Editing an antibody against an Aureobasidium protein

The target was the Cryptic loci regulator 2 N-terminal domain-containing protein from Aureobasidium.

Target sequence: MDGFGDLTSPDALKQLQAEIAEKVANKEEILVPLHFLYWSNGKEDKVPGPNSKMTQQDPDEYLEVLSKKYSADYDVNLVFTSLPPNYTVWKQNPPRSDIYLYGHPRGRFPSVDQFTYHVWSLLNNKVAECDCRLCEGNVRGQSKDKDKT

Starting antibody Fv, numbered sequentially along each chain: VH: EVQLVESGGGLVQPGGSLRLSCAASGFTFSSFYMNWVRQAPGKGLEWVGEIRNDNKDYTTHYAESVKGRFTISRDDSKNSLYLQMNSLKTEDTAVYYCARLGDRRPQLFPGLSPTSPWGQGTTVTVSS VL: DIVMTQTPLSLSVTPGQPASISCKSSQSLVSSSGYTYLNWVLQKPGQSPQRLIYEASNRDSGVPDRFSGSGSGTDFTLKISRVEAEDVGVYYCMQYLDLYTFGQGTKLEIK

In silico complex, binder last:
Amino acid sequence: MDGFGDLTSPDALKQLQAEIAEKVANKEEILVPLHFLYWSNGKEDKVPGPNSKMTQQDPDEYLEVLSKKYSADYDVNLVFTSLPPNYTVWKQNPPRSDIYLYGHPRGRFPSVDQFTYHVWSLLNNKVAECDCRLCEGNVRGQSKDKDKT
Amino acid sequence: EVQLVESGGGLVQPGGSLRLSCAASGFTFSSFYMNWVRQAPGKGLEWVGEIRNDNKDYTTHYAESVKGRFTISRDDSKNSLYLQMNSLKTEDTAVYYCARLGDRRPQLFPGLSPTSPWGQGTTVTVSS
Amino acid sequence: DIVMTQTPLSLSVTPGQPASISCKSSQSLVSSSGYTYLNWVLQKPGQSPQRLIYEASNRDSGVPDRFSGSGSGTDFTLKISRVEAEDVGVYYCMQYLDLYTFGQGTKLEIK
Repeated sequence: MDGFGDLTSPDALKQLQAEIAEKVANKEEILVPLHFLYWSNGKEDKVPGPNSKMTQQDPDEYLEVLSKKYSADYDVNLVFTSLPPNYTVWKQNPPRSDIYLYGHPRGRFPSVDQFTYHVWSLLNNKVAECDCRLCEGNVRGQSKDKDKT
Repeated sequence: EVQLVESGGGLVQPGGSLRLSCAASGFTFSSFYMNWVRQAPGKGLEWVGEIRNDNKDYTTHYAESVKGRFTISRDDSKNSLYLQMNSLKTEDTAVYYCARLGDRRPQLFPGLSPTSPWGQGTTVTVSS
Repeated sequence: DIVMTQTPLSLSVTPGQPASISCKSSQSLVSSSGYTYLNWVLQKPGQSPQRLIYEASNRDSGVPDRFSGSGSGTDFTLKISRVEAEDVGVYYCMQYLDLYTFGQGTKLEIK
């Protein structure tokens, strides 16, 4: 499902709404490709620093966790097939195994749970009003200085 | 399956204390504010309080009738919500529900809102 | 604090006839983003409450289309086009714009 590629057309939005309603009614899988969300605030240079102890990951596992959380929360069969533009998944090198999502201008997401607030804002084109931890500017547990050592 | 299960209700004397628990499953517990709601015998629903999540630093809010006596807490690692009730009064007698009443994210897509589960309730009786 | 006022508090309806429940809030429940923070909750006899209508007018999954919600701002209405025996219970409106407040409830009975 690629219904987010032309969300500016009134007819396209109505068609998308009808397609989603039909899929929900039929218990069908809803594919959500976030890479089409051109209003994403992701920045290409917001990645771990060159001396960081982080390794970039394929996003599939991250997307699977995000999909399961949203599917449970809305009682639907929803699958995110891509990240928003300029968002990337990173894992700390052994002996640690923490997973972080980079791309946000104000820091990194330490968990899928915190990213769910931002994903909601992206899907509704309300990033300016987003109350995720990074958008509010009350960032806890982040260290850009660590990433740049 | 989305599920909330309360426990810990019982009979307690006025002035006593009681701790309620709520076990959550089938949804992302850590992403949502959680609430306690009570219903006195033969009466309507009364909101007791909320606890917000990590995104809002776990802040709590209470109805005036319980402020200072009740404390809400949560343990996201155990998907559990708690209500500590102190200095209990006879008017605290009620069925206590844990519930997800909603937050400022009303829908994901047009016509698709997050679920709003309620538990089956646990009964607290405050009587001498 | 936002006060929620329901009318009537009790309603007795012949099966097959319509029913209408009013809910008024002491202030607007519409946010600057245009979302309406008003739900309808039904508690059937001997059961836990369950959400029926969200955002004033959207039916939850599994709710029959004879239920409809309407209204904006401070005045809201829940209508049942043809009451059935399974509709008995207590109906509450609830605001969630600023913390949470329930209306007093409307008990629906069959004549």

All structures and binding effects here came from computation, not measurement.

The first step was heavy-chain Thr115→Val. The threonine had hydrogen-bonded to the backbone of target Asp73 through both its backbone and its hydroxyl. A predicted gain followed, making this the working design. Valine kept the backbone bond and rested against Asp73, suggesting that a snug fit mattered more than the hydroxyl.

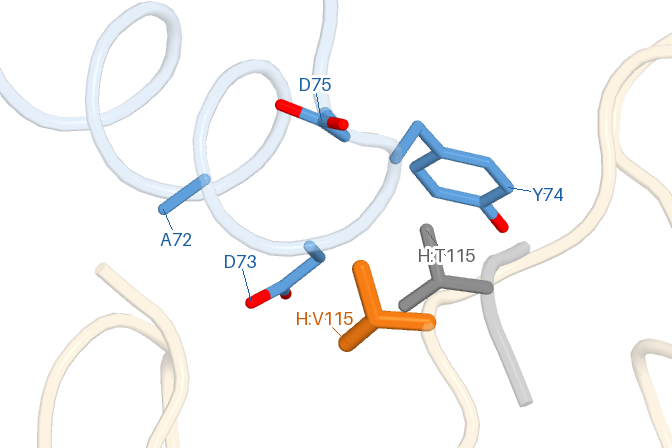
Heavy-chain Thr115→Val beside target Asp73 and Tyr74, with the old side chain gray, the new one orange and target residues blue. Dashes in these pictures mark polar contacts in a single prediction; a bond that most other predictions lack is treated as absent in the text.

Heavy-chain Leu112→Ile changed a residue lying against target Tyr74 and Val76. This brought a predicted gain and was kept. Isoleucine retained Tyr74 and met Val24 instead of Val76, so its branching may have suited this hydrophobic patch better.

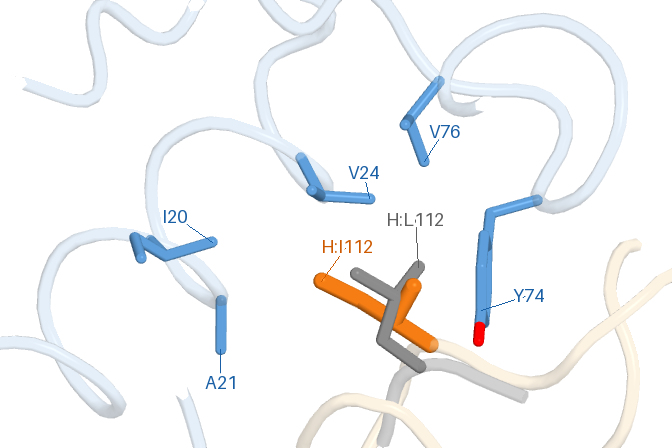
Heavy-chain Leu112→Ile near target Val24, Tyr74 and Val76.

Next came heavy-chain Ser31→Leu, where serine had only grazed target Asp113, Thr116 and Tyr117. The edit was dropped after a predicted loss. Leucine pressed against Asp113 and Thr116, and its backbone bonded to Tyr117. However, heavy-chain Arg104 lost target Asp131 and light-chain Tyr35 lost target Trp120, which perhaps outweighed the new contacts.

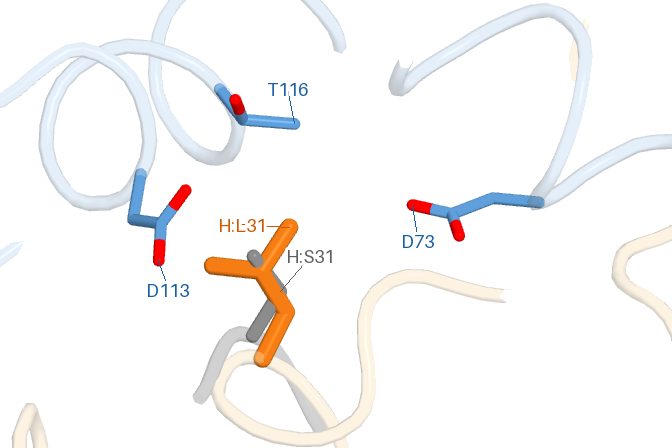
Heavy-chain Ser31→Leu near target Asp113 and Thr116.

Heavy-chain Gln107→Pro replaced a residue whose backbone hydrogen-bonded to target Trp120. The result was a predicted loss, so glutamine stayed. Proline only brushed target Trp120 and Asn124, while heavy-chain Pro106 took over the bond. The same Arg104 and Tyr35 contacts vanished as in the previous step, so the cost may have arisen away from the edit.

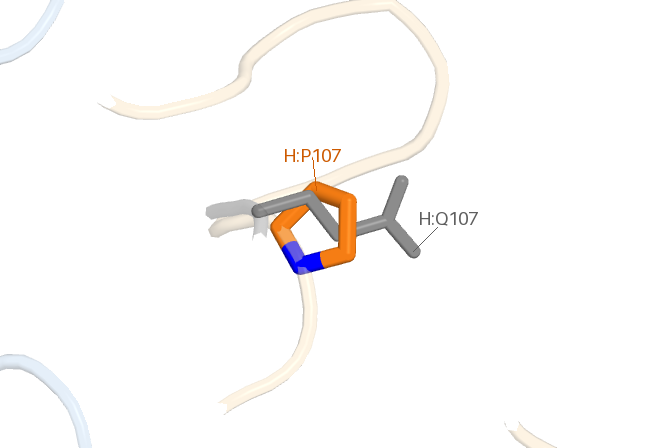
Heavy-chain Gln107→Pro, with no target residue near enough to draw.

Heavy-chain Arg104→Asp reversed a charge that had formed salt bridges with target Asp131 and Glu136. A large predicted loss ruled it out. The complex could not be modelled reliably, but repulsion from those two acids was a plausible cause.

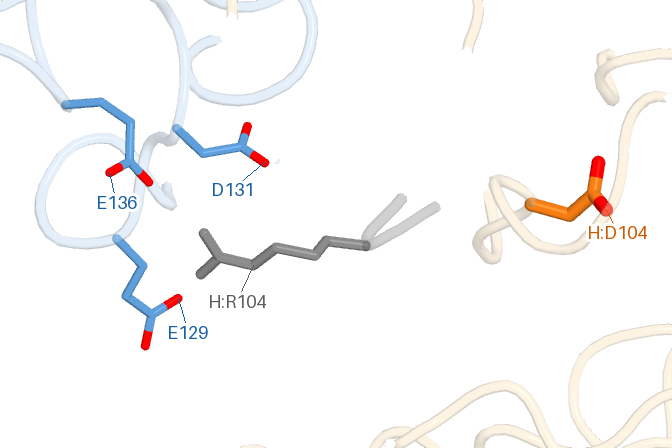
Heavy-chain Arg104→Asp, overlaid on the earlier pose, near target Asp131 and Glu136.

Heavy-chain Ser31→Arg revisited the serine that skimmed target Asp113, Thr116 and Tyr117. It was discarded with a large predicted loss and no dependable structure. Despite the nearby acid, a long charged side chain may have been hard to accommodate.

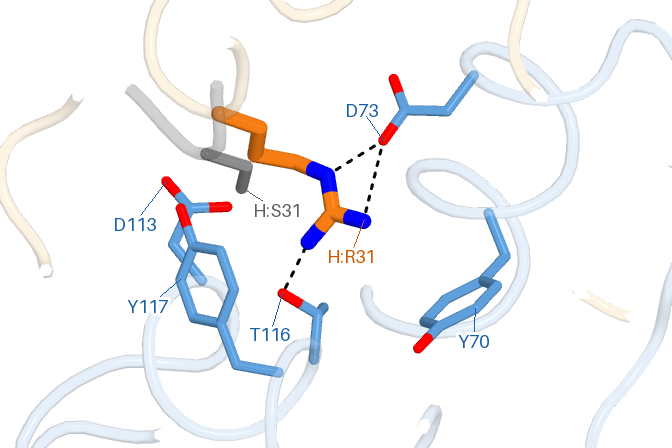
Heavy-chain Ser31→Arg near target Asp113, Thr116 and Tyr117.

Heavy-chain Asp103→Thr and Arg104→Lys came together. The aspartate had lightly touched target Tyr117, while the arginine paired with target Asp131 and Glu136. The pair gave a predicted loss and was set aside. Neither new residue held a steady target contact, so conserving positive charge did not preserve the salt bridges, though either edit could have been responsible.

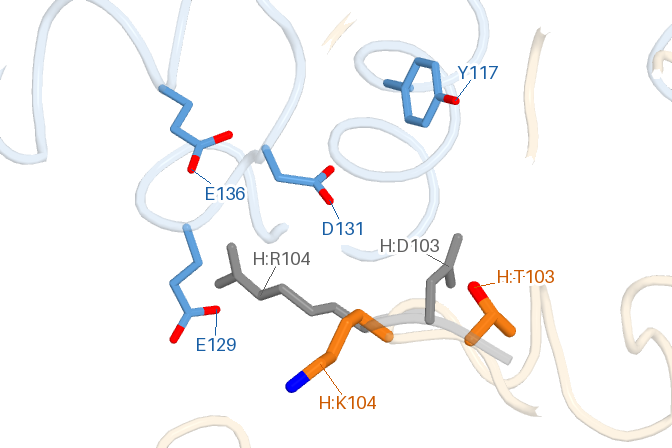
Heavy-chain Asp103→Thr and Arg104→Lys near target Tyr117, Asp131 and Glu136.

Heavy-chain Phe32→Lys exchanged a ring resting on target Asp73 for a positive charge. The predicted loss was large, and phenylalanine remained. No trustworthy pose emerged; the ring possibly supplied a shape that flexible lysine could not.

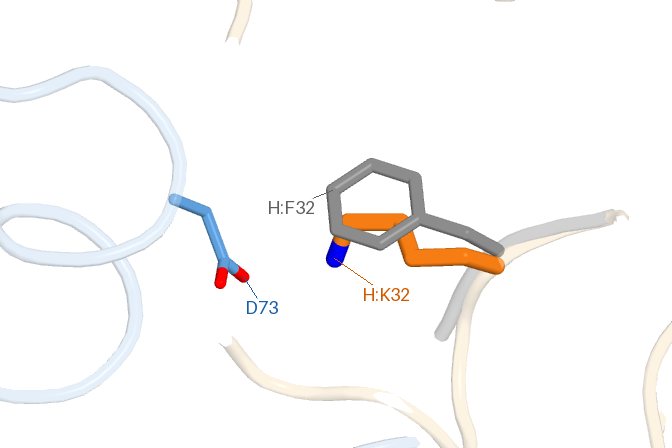
Heavy-chain Phe32→Lys, overlaid on the earlier pose, beside target Asp73.

Heavy-chain Asp103→Pro altered the residue at the edge of target Tyr117. It produced a large predicted loss and was abandoned. The pose was uncertain, and so faint an original contact explained little, although proline may have distorted the loop.

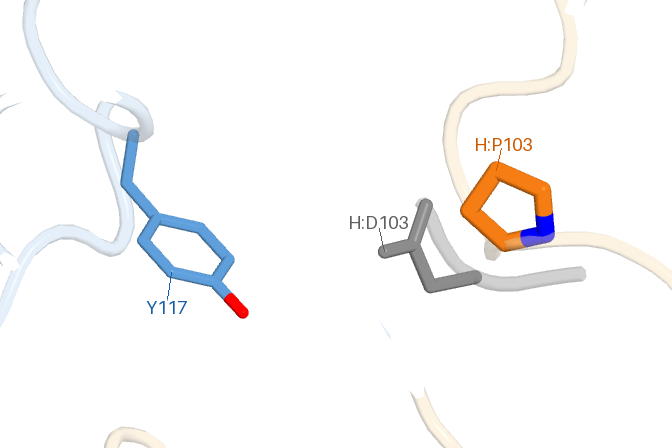
Heavy-chain Asp103→Pro near target Tyr117.

One step combined heavy-chain Ser30→Arg, Leu108→Phe and Pro114→Ser with light-chain Ser33→Thr. Ser30 had hydrogen-bonded to target Asp113, and Pro114 had leaned on target Tyr74. Leu108 had nestled among target Tyr70, Tyr74 and Leu123, with a backbone bond to Asn124, while the Ser33 backbone bonded to target Lys126. A large predicted loss meant none was kept. Without a reliable pose, the cause could not be assigned.

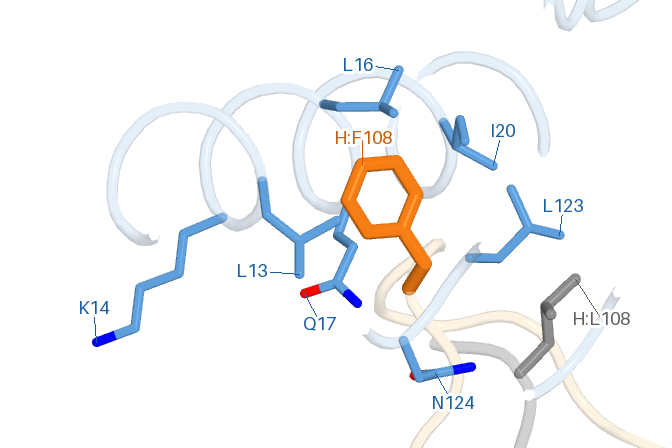
Heavy-chain Leu108→Phe, overlaid on the earlier pose, near target Ile20, Leu123 and Asn124.

Heavy-chain Arg105→Ile was paired with Val115→His. The arginine had lain against target Tyr117 and Trp120, and the valine against target Asp73, also bonding backbone to backbone. Both edits were rejected on a large predicted loss. New contacts were unresolved, but isoleucine may have lacked reach, or histidine may have crowded Asp73.

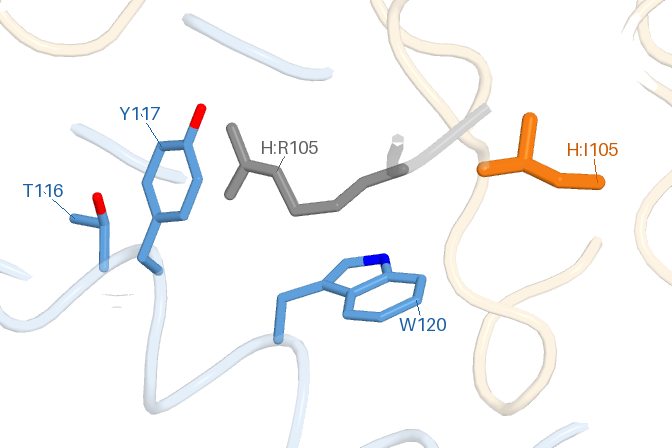
Heavy-chain Arg105→Ile, overlaid on the earlier pose, near target Tyr117 and Trp120.

The next step made heavy-chain Thr28→Ser, Ser31→Leu, Arg104→Gly and Ser116→Ala. Thr28 had hydrogen-bonded to target Asp73, Ser31 had grazed target Asp113, Thr116 and Tyr117, and Arg104 had bridged to target Asp131 and Glu136. Ser116 had no stable target contact. Together they yielded a predicted gain and entered the working design.

Ser28 kept the Asp73 bonds, Leu31 settled against the patch that serine had grazed, and neither Gly104 nor Ala116 steadily touched the target. The pose shifted, giving heavy-chain Arg105 a salt bridge to target Asp73 and a hydrogen bond to Tyr74, while heavy-chain Asp54 and Lys56 lost some polar contacts. Leucine alone had been unfavorable, so its effect probably depended on its companions. Glycine might have let its loop rearrange, but no edit could be credited individually.

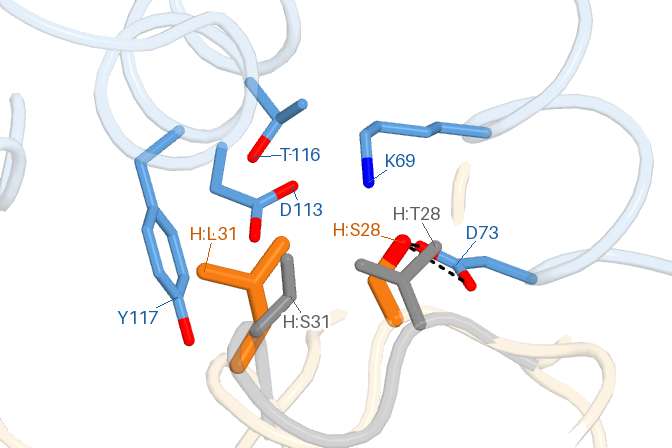
Heavy-chain Ser31→Leu and Thr28→Ser near target Asp73, Asp113, Thr116 and Tyr117.

Heavy-chain Ser28→His changed a residue bonded to target Asp73 through both backbone and side chain. Serine was retained after a large predicted loss. The variant could not be placed with confidence; since threonine and serine had both served here, the site probably preferred a small hydroxyl-bearing residue.

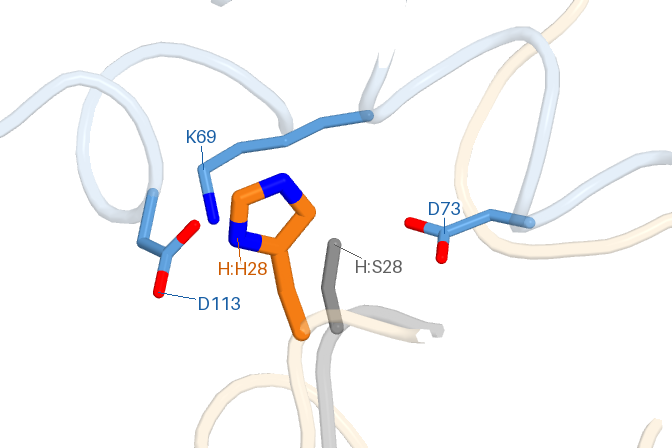
Heavy-chain Ser28→His, overlaid on the earlier pose, near target Lys69 and Asp73.

Heavy-chain Asp54→Ser, Arg105→Ser and Phe109→Tyr accompanied light-chain Ser61→Asp. Asp54 had paired with target Arg133, Arg105 had engaged target Asp73 and Tyr74, Phe109 had rested on target Gln17 and Ile20, and Ser61 had brushed target Asp75. The combination suffered a large predicted loss and went no further. Its structure was unclear, though removing salt bridges could have contributed.

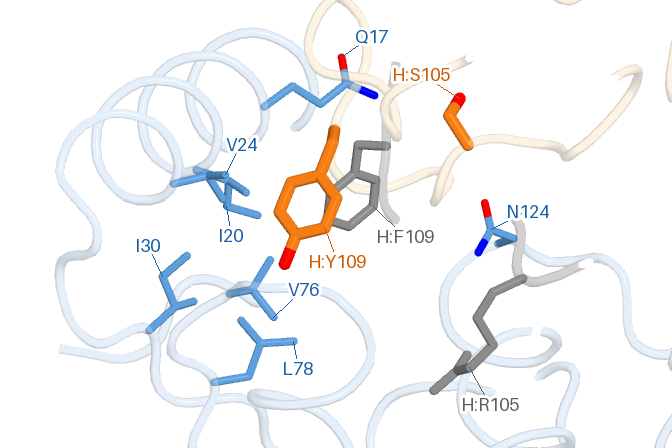
Heavy-chain Phe109→Tyr and Arg105→Ser with target Gln17, Ile20 and Val24.

Heavy-chain Gly26→Leu, Asn53→Val and Ile112→Leu were tried with light-chain Leu97→Ile. Gly26 had skimmed target Ala72, Asn53 had hydrogen-bonded to target Tyr117, and Ile112 had touched target Val24. Leu97 had lain against target Lys148, bonding through its backbone. A predicted loss left the working design unchanged. Leu112 reached Val24 and Val76, but Leu26, Val53 and Ile97 made only glancing contacts. The looser hold on Lys148, or undoing the earlier isoleucine edit, may have mattered.

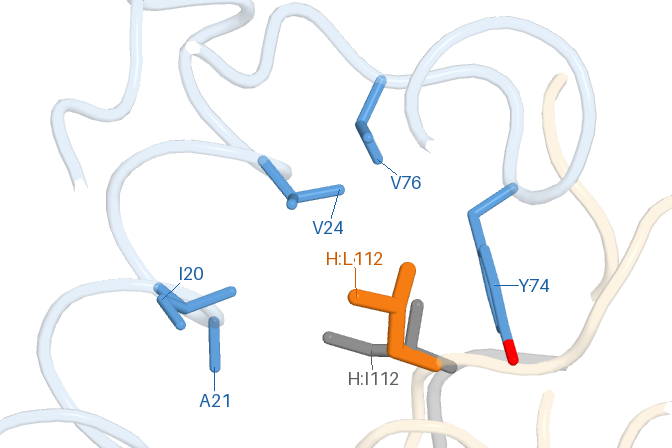
Heavy-chain Ile112→Leu near target Val24, Tyr74 and Val76.

Heavy-chain Asn53→Ser was combined with Gln107→Pro. The asparagine had hydrogen-bonded to target Tyr117, and the glutamine backbone to target Trp120. Both edits were adopted with a predicted gain. Ser53 hardly reached Tyr117, but heavy-chain Asn55 now bonded to it, and heavy-chain Asp54 regained a backbone bond to target Arg133. This time Pro107 preserved the Trp120 bond. The shifted pose or the accompanying serine may have made proline acceptable, though their effects were not separated.

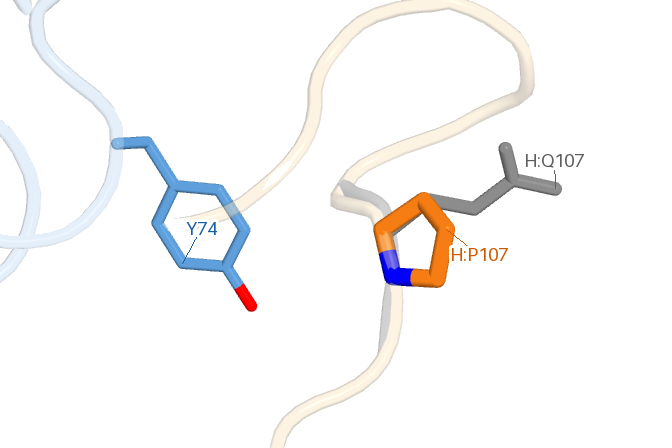
Heavy-chain Gln107→Pro near target Tyr74.

That working design was the best overall, with a large predicted gain over the start and a confidently modelled interface. It carried heavy-chain Thr28→Ser, Ser31→Leu, Asn53→Ser, Arg104→Gly, Gln107→Pro, Leu112→Ile, Thr115→Val and Ser116→Ala.

Final sequence: VH: EVQLVESGGGLVQPGGSLRLSCAASGFSFSLFYMNWVRQAPGKGLEWVGEIRSDNKDYTTHYAESVKGRFTISRDDSKNSLYLQMNSLKTEDTAVYYCARLGDGRPPLFPGISPVAPWGQGTTVTVSS VL: DIVMTQTPLSLSVTPGQPASISCKSSQSLVSSSGYTYLNWVLQKPGQSPQRLIYEASNRDSGVPDRFSGSGSGTDFTLKISRVEAEDVGVYYCMQYLDLYTFGQGTKLEIK

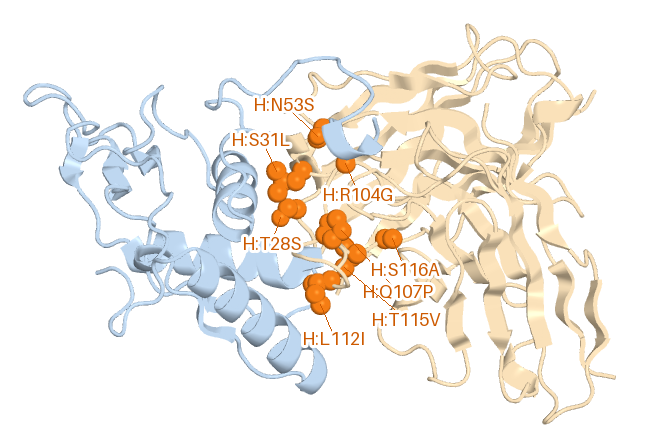
The final complex, with the target pale blue, the binder pale orange and changed side chains as orange spheres.

The predictions favored a close fit around target Asp73 and Tyr74, built from a small hydroxyl-bearing residue at heavy-chain position 28, aromatic Phe32, positive Arg105, and compact Pro114 and Val115. Nonpolar heavy-chain Leu108, Phe109 and Ile112 covered target Tyr70, Ile20 and Val24, respectively. Heavy-chain Asp54, Lys56 and Asp57 complemented the charges of target Arg133, Asp131 and Arg140, while light-chain Tyr37 and Leu97 held target Asp147 and Lys148.

Heavy-chain Leu31 and Pro107 were favored only in combination with other edits. As single edits to that chain, the predictions disfavored histidine at 28, positive charge at 31 or 32, proline at 103 and aspartate at 104.